Shaping an antibody against a HicB family antitoxin

A tryptophan sits on a helix of the target, a HicB family antitoxin from Cyanophyceae, with other aromatic residues and several acidic side chains nearby. The binder facing this patch is an antibody Fv, its VH and VL chains each numbered sequentially. All structures and binding effects described here are computed, and none has been measured.

Target sequence: MTNTISHRGYVGQVTIDVEDNCLYAQLINAPKVHFTCEGQTVSELVKSFSSWIDDYIAGFSEAGLDVVQPQVLAAA

Starting design: VH: QVQLVQSGAEVKKPGASVKVSCKASGYTFTDYNMSWVRQAPGQGLEWMGVIDRYGATTYAQKLQGRVTMTTDTSTSTAYMELRSLRSDDTAVYYCARIRHFKFDVWGQGTTVTVSS VL: DIQMTQSPSSLSASVGDRVTITCRASEDINDFLSWYQQKPGKAPKLLIYAVSNLQTGVPSRFSGSGSGTDFTLTISSLQPEDFATYYCQQSFNRSTFGQGTKLEIK

The two are predicted to dock like this:
Amino acid sequence: MTNTISHRGYVGQVTIDVEDNCLYAQLINAPKVHFTCEGQTVSELVKSFSSWIDDYIAGFSEAGLDVVQPQVLAAA
Amino acid sequence: QVQLVQSGAEVKKPGASVKVSCKASGYTFTDYNMSWVRQAPGQGLEWMGVIDRYGATTYAQKLQGRVTMTTDTSTSTAYMELRSLRSDDTAVYYCARIRHFKFDVWGQGTTVTVSS
Amino acid sequence: DIQMTQSPSSLSASVGDRVTITCRASEDINDFLSWYQQKPGKAPKLLIYAVSNLQTGVPSRFSGSGSGTDFTLTISSLQPEDFATYYCQQSFNRSTFGQGTKLEIK
Repeated sequence: MTNTISHRGYVGQVTIDVEDNCLYAQLINAPKVHFTCEGQTVSELVKSFSSWIDDYIAGFSEAGLDVVQPQVLAAA
Repeated sequence: QVQLVQSGAEVKKPGASVKVSCKASGYTFTDYNMSWVRQAPGQGLEWMGVIDRYGATTYAQKLQGRVTMTTDTSTSTAYMELRSLRSDDTAVYYCARIRHFKFDVWGQGTTVTVSS
Repeated sequence: DIQMTQSPSSLSASVGDRVTITCRASEDINDFLSWYQQKPGKAPKLLIYAVSNLQTGVPSRFSGSGSGTDFTLTISSLQPEDFATYYCQQSFNRSTFGQGTKLEIK
């Protein structure tokens, strides 16, 4: 399946939401980190996903919390 | 020195629109996201949405279709427009700067009164 | 949306008391939990972010704890300036606030 986006090793699985007429991404390769975001286009979705990942890494590092590292997903 | 200064109080009739401004100073405006939060008289805080530093927006489901958040980076100003006003939109409206995921600096609030 | 439920809704306490306020999320918020203080007529003020981290300038008598869905704000020895309304907030996805806890002097 190639319905994914990535940023800094973090992978989001993309799903079409027909009812809300949008795309959403669910983070799939960081254990216990349950994040989703939305966008009207792939470009918007990638920006939102990437922005959240950047904020997560920076914010948790500043707070002295462990940043959950992205897992390498098995090749399909 | 970091400061968010909001526009003045507004009195509106039902069905009208309101646009509140929030002028930022003392920091690099384009490095931070901005959220809007409102508080009806005697009530708690209600998140309205966020505009990120790239201009992408996410709105509270309750307000979807009635709210628009924008920024003007040349003036370091954020805007929130709420349309089709109802009496239950009477509230104090705050802008708040987001550093990653914390709302660390708030504007002074803008009172919007919607009355018949 | 993620629901944030605070307990209690109001609390009376005396200067010097230790108080706790709890906040429960309807689903796991991955430690994206902040606490705010608000006094009448004023904007909210950030106290604690990422569950347990004090914002700059916040006195050490404030502390936060919890994980997953259950979180607690503690004030170890109340001061006169601590009587206010307190809000928890999740900022994980489509941020939401708890309904607030009003802390009053007894």

Each mutant is built on and compared with the working design, the best one so far. Binder residues carry VH or VL, and residues without a chain label belong to the target.

VL N93, in CDR-L3, hydrogen-bonds to T36 on a target strand. What does VL N93->R do?

Prediction: The mutant ranks lower and is set aside. It has no reliable pose, but arginine may be too long to keep asparagine's hydrogen bond.

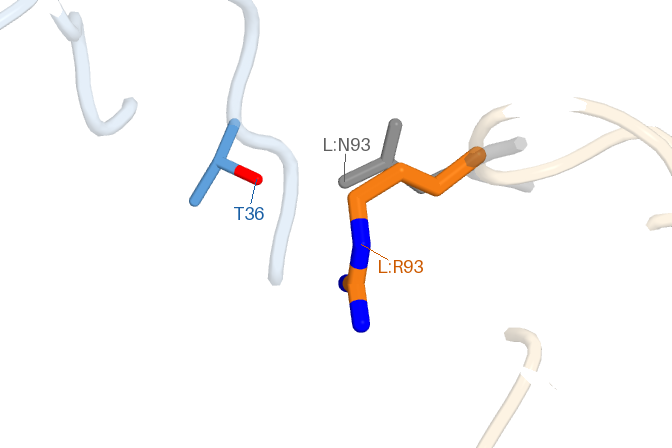
VL N93->R beside T36, with the old side chain gray, the new one orange and the target blue. Each close-up shows one of several predicted models, with close polar atoms joined by dashes; the discussion ignores those that don't recur across predictions.

In CDR-H2, VH D52 grazes S51 and VH Y54 rests against it, while VL A50 in CDR-L2 brushes A63 and L65. How does VH D52->E/VH Y54->K/VL A50->S fare?

Prediction: Predicted binding is weaker. The new contacts are uncertain; losing the ring against the helix could matter, but the three changes cannot be separated.

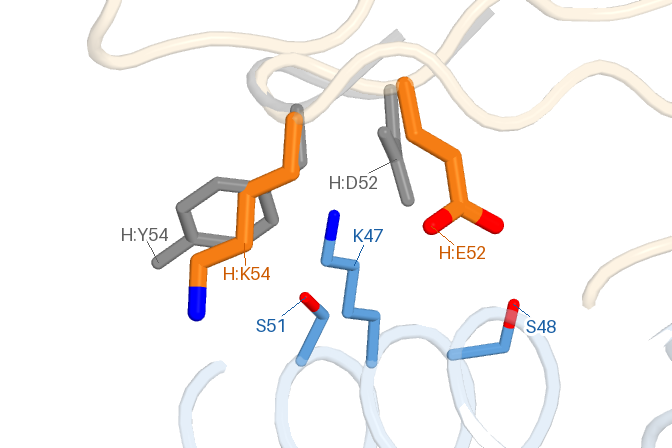
VH D52->E/VH Y54->K near K47, S48 and S51.

VL N30 in CDR-L1 lies against V33, and VL N53 in CDR-L2 touches A63 and hydrogen-bonds to its backbone. What follows from VL N30->Y/VL N53->R?

Prediction: This pair scores below the working design, with no dependable placement. Both replacements are larger and may fit poorly where compact asparagines sit.

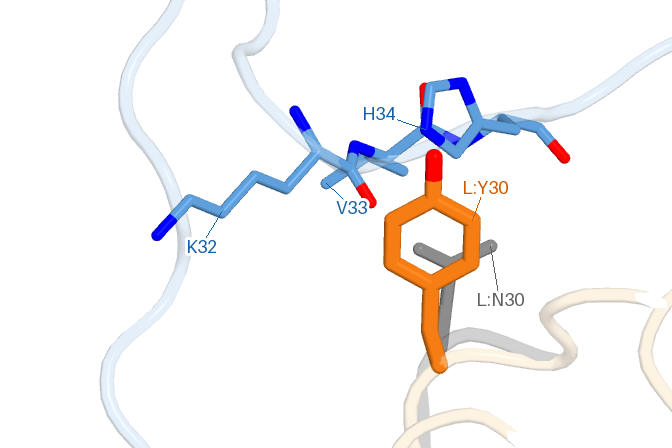
VL N30->Y overlaid on the earlier pose, with K32, V33 and H34.

VH F101, in CDR-H3, presses on the helical residues G59 and F60. What happens with VH F101->M?

Prediction: The modelled interaction gets weaker. Methionine's position is unresolved, but a flexible chain, though still hydrophobic, probably covers this surface less well than a flat ring.

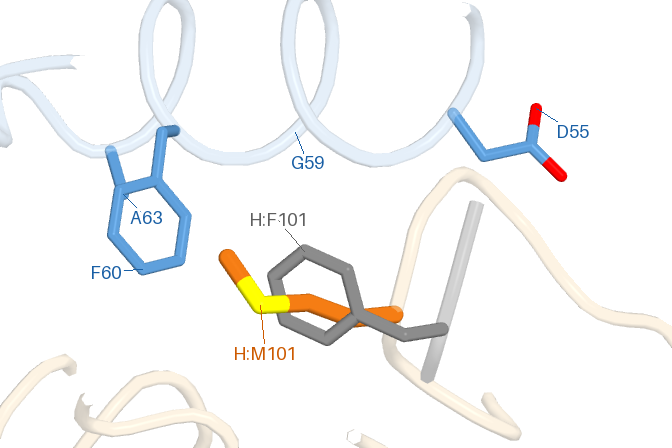
VH F101->M with D55, G59, F60 and A63.

VL N30 contacts V33, VL D31 just reaches F60, and VL F92 in CDR-L3 lies against H34, F35 and W52. What is the effect of VL N30->G/VL D31->L/VL F92->S?

Prediction: The mutant ranks higher and becomes the working design. VL S92 hydrogen-bonds to the backbone of H34, and its own backbone pairs with that of T36. VL G30 only skims K32 and H34, as VL L31 does F60. Elsewhere, VL F32 gains contact with V33, and VL N93 settles against T36 and bonds to E38, while VH H100 loses its hydrogen bond to D55. A small serine plausibly lets CDR-L3 approach the target's main chain, although the gain belongs to the three changes together.

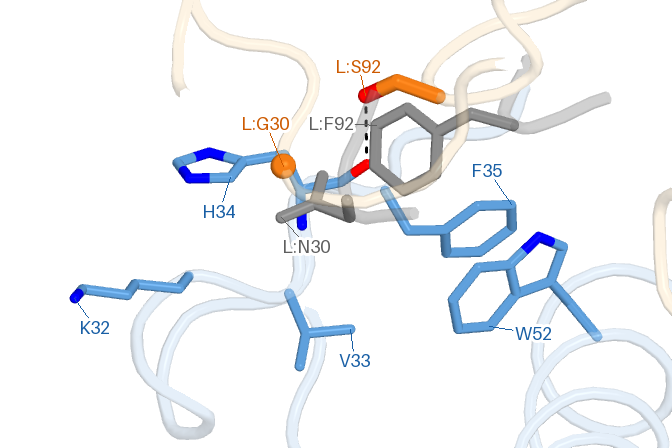
VL N30->G/VL F92->S with K32, V33, H34, F35 and W52.

VH Y54 still leans on S51. What comes of VH Y54->F, which removes only the hydroxyl?

Prediction: It is predicted to bind worse. No trustworthy pose shows why, but the hydroxyl may suit this polar stretch of helix.

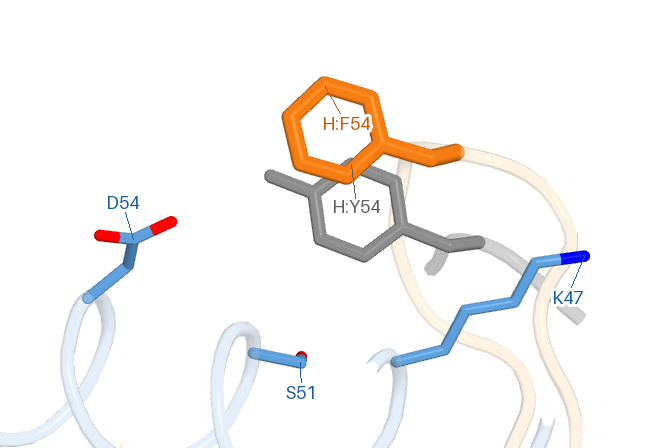
VH Y54->F beside K47, S51 and D54.

VH R53, in CDR-H2, forms a salt bridge with D55. How does VH R53->K compare?

Prediction: Lysine scores below arginine, and its contacts are unsettled. Since the charge is the same, the reach or hydrogen-bonding geometry of arginine's broad tip probably matters.

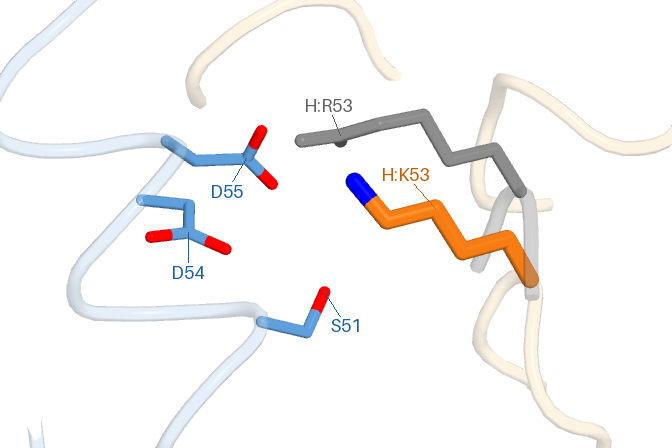
VH R53->K near S51, D54 and D55.

VL N53 now touches L65, and VL S92 bonds to the backbone of H34 and T36. Where does VL N53->T/VL S92->F rank?

Prediction: It ranks lower, without a clear pose. Restoring phenylalanine may disrupt the backbone pairing, though the threonine could also contribute.

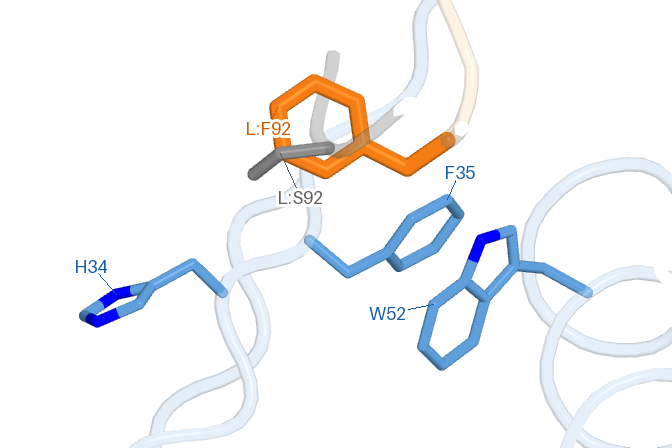
VL S92->F with H34, F35 and W52.

VL F32, in CDR-L1, sits against V33, W52, Y56 and F60. What does VL F32->K do?

Prediction: Modelled binding weakens. The mutant cannot be placed with confidence, but a charged amine is likely a poor substitute for a ring among these largely nonpolar side chains.

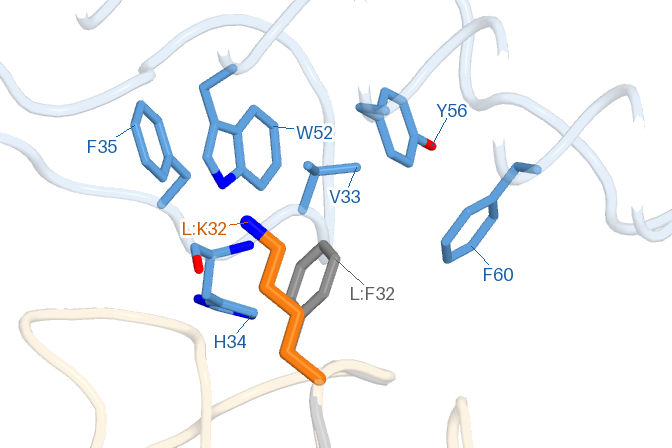
VL F32->K overlaid on the earlier pose, with V33, W52, Y56 and F60.

VL G30 skims K32 and H34, and the framework residue VL Y49 lightly meets A63. What about VL G30->R/VL Y49->F?

Prediction: The pair is predicted to bind worse, and its geometry is uncertain. Arginine might crowd the target loop or repel K32, but the lost hydroxyl is not tested separately.

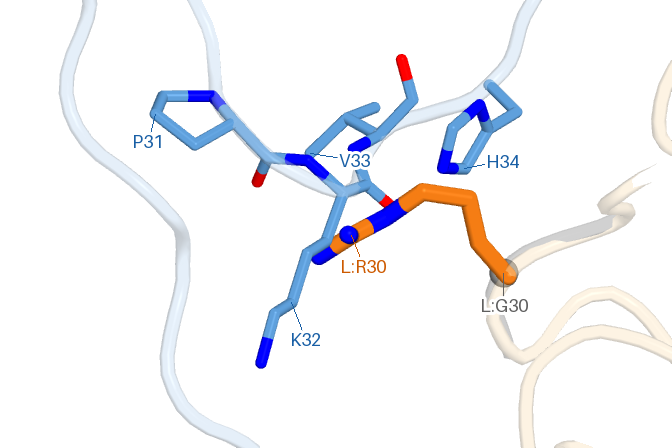
VL G30->R overlaid on the earlier pose, with P31, K32, V33 and H34.

VL I29 in CDR-L1 grazes H34, whose backbone bonds to VL S92, as does that of T36. How does VL I29->L/VL S92->Y fare?

Prediction: It scores far below the working design. No firm contacts emerge; a ring in place of serine is again a suspect, though leucine might also reshape CDR-L1.

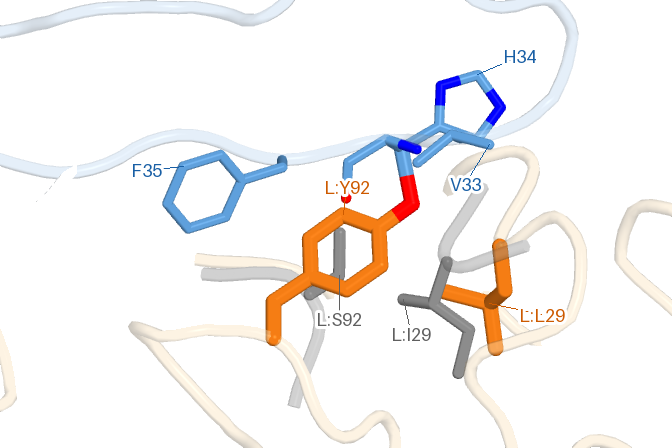
VL I29->L/VL S92->Y beside V33, H34 and F35.

VH Y54 contacts S51, VH F101 now lies against W52, D55 and Y56, and VL D28 in CDR-L1 touches and hydrogen-bonds to H34. What follows from VH Y54->N/VH F101->M/VL D28->I?

Prediction: The modelled interaction gets weaker, with no reliable pose. Two rings and a hydrogen-bond acceptor disappear together, and any of these losses could be responsible.

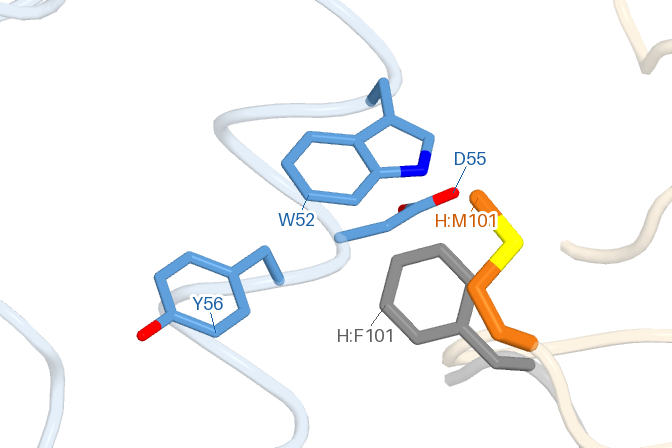
VH F101->M with W52, D55 and Y56.

VH N33, in CDR-H1, hydrogen-bonds to D55, and VL S91, in CDR-L3, only brushes W52. What happens with VH N33->S/VL S91->F?

Prediction: Predicted binding is stronger, and both changes enter the working design. VH S33 just reaches S51, while the backbone of VL F91 hydrogen-bonds to W52. VH Y54 gains contact with K47 and S50 and a hydrogen bond to D54. The bond from VH D52 to S51 is lost, as is the packing of VL N93 against T36. These scattered shifts suggest that the interface resettles, and neither change can take the credit alone.

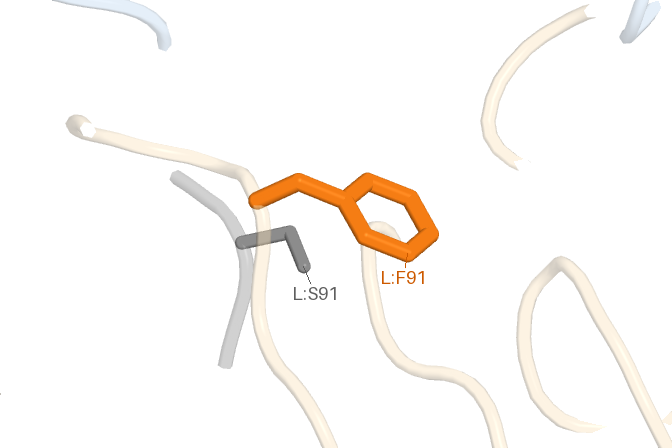
VL S91->F, with no target residue near enough to be drawn.

VL S92 keeps its bonds to the main chain at H34 and T36. What does VL S92->L do on its own?

Prediction: The mutant ranks far lower. Leucine lies against H34 and F35, but the hydrogen bonds are gone. Over in CDR-H2, VH Y54 loses its backbone bond to K47 and its contact with S50, and VH A56 parts from K47. This single change supports the idea that the position needs a small polar residue, in keeping with the phenylalanine and tyrosine mutants.

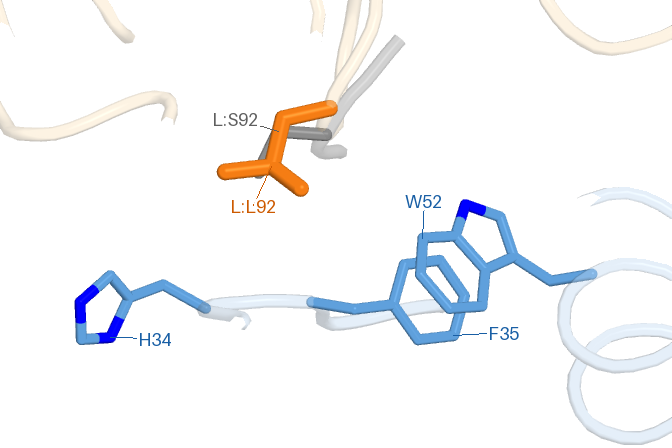
VL S92->L beside H34, F35 and W52.

VH S33 lightly meets S51, and VL F32 contacts V33, W52, Y56 and F60. How does VH S33->P/VL F32->S compare?

Prediction: It is predicted to bind much worse, and its pose is unresolved. Serine probably leaves the aromatic patch uncovered, while proline may also distort CDR-H1.

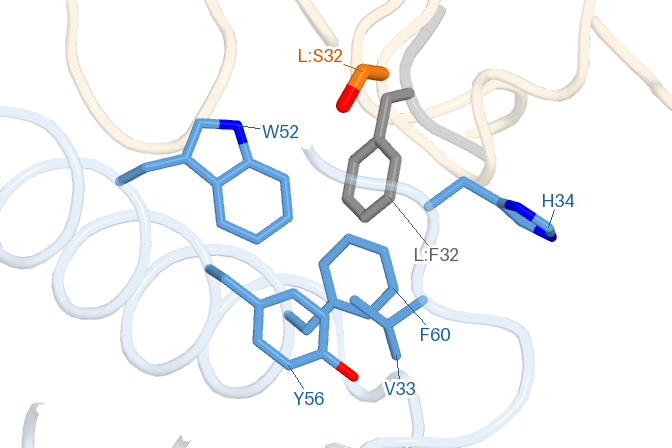
VL F32->S overlaid on the earlier pose, with V33, H34, W52, Y56 and F60.

VL N93 hydrogen-bonds to E38 and to both the side chain and backbone of T36. What is the effect of VL N93->Y?

Prediction: The modelled interaction gets stronger, and the change is kept. VL Y93 hydrogen-bonds to Y24 and E38 and rests against Y24 and T36. VH S33, VH V50 and VH D52 now close on W52. In exchange, VH R53 loses its salt bridge to D55, VH D52 its contact with S51, and VH Y54 its contact with S50. Tyrosine seems to suit the strands by offering a rigid ring with a polar tip. Arginine lacks that ring, although it was tried on a different working design.

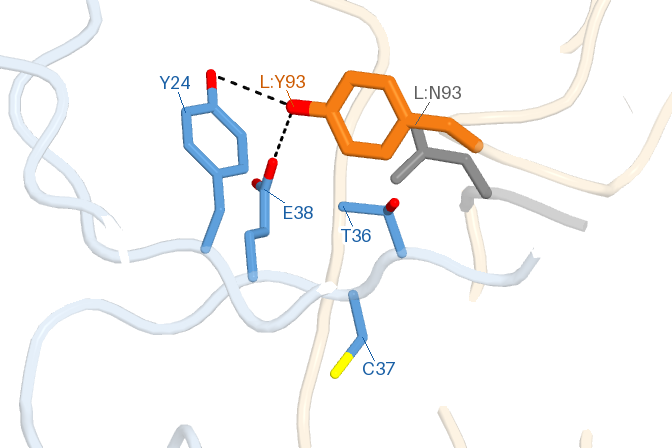
VL N93->Y with Y24, T36, C37 and E38.

This last mutant is the best overall. It carries VH N33->S/VL N30->G/VL D31->L/VL S91->F/VL F92->S/VL N93->Y and ranks far above the start, with moderate confidence in its predicted interface.

Final design: VH: QVQLVQSGAEVKKPGASVKVSCKASGYTFTDYSMSWVRQAPGQGLEWMGVIDRYGATTYAQKLQGRVTMTTDTSTSTAYMELRSLRSDDTAVYYCARIRHFKFDVWGQGTTVTVSS VL: DIQMTQSPSSLSASVGDRVTITCRASEDIGLFLSWYQQKPGKAPKLLIYAVSNLQTGVPSRFSGSGSGTDFTLTISSLQPEDFATYYCQQFSYRSTFGQGTKLEIK

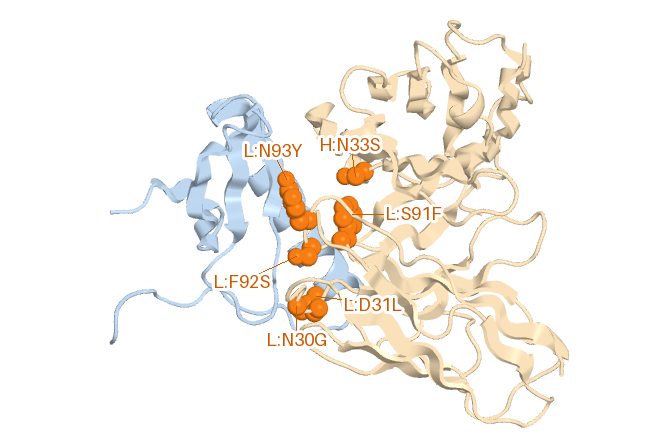
The whole final complex, with the target pale blue, the binder pale orange and side chains that differ from the start as orange spheres.

The predictions favor a binder that meets the target's aromatic patch with rings of its own. VH F101 covers F35, W52 and Y56, VL F32 covers V33, H34, F35 and Y56, and VL F91 joins several VH residues around W52. Where the target's loop runs into a strand, they favor a small polar residue, VL S92, bonded to the main chain, followed by a hydrogen-bonding aromatic, VL Y93, facing Y24 and E38.

Around this core, the favored design keeps a tyrosine at VH position 54 and a hydrogen bond from VL D28 to H34. It also pairs VH R99 with E62 and VL R94 with D20 and E38, though no mutant tests those arginines. The models argue against bulk at VL position 92, against giving up the rings of VL F32 or VH F101, and, less certainly, against large residues at VL position 30. Adding positive charge simply because the site has acidic residues finds no support either, since every mutant that introduces a lysine or arginine ranks lower.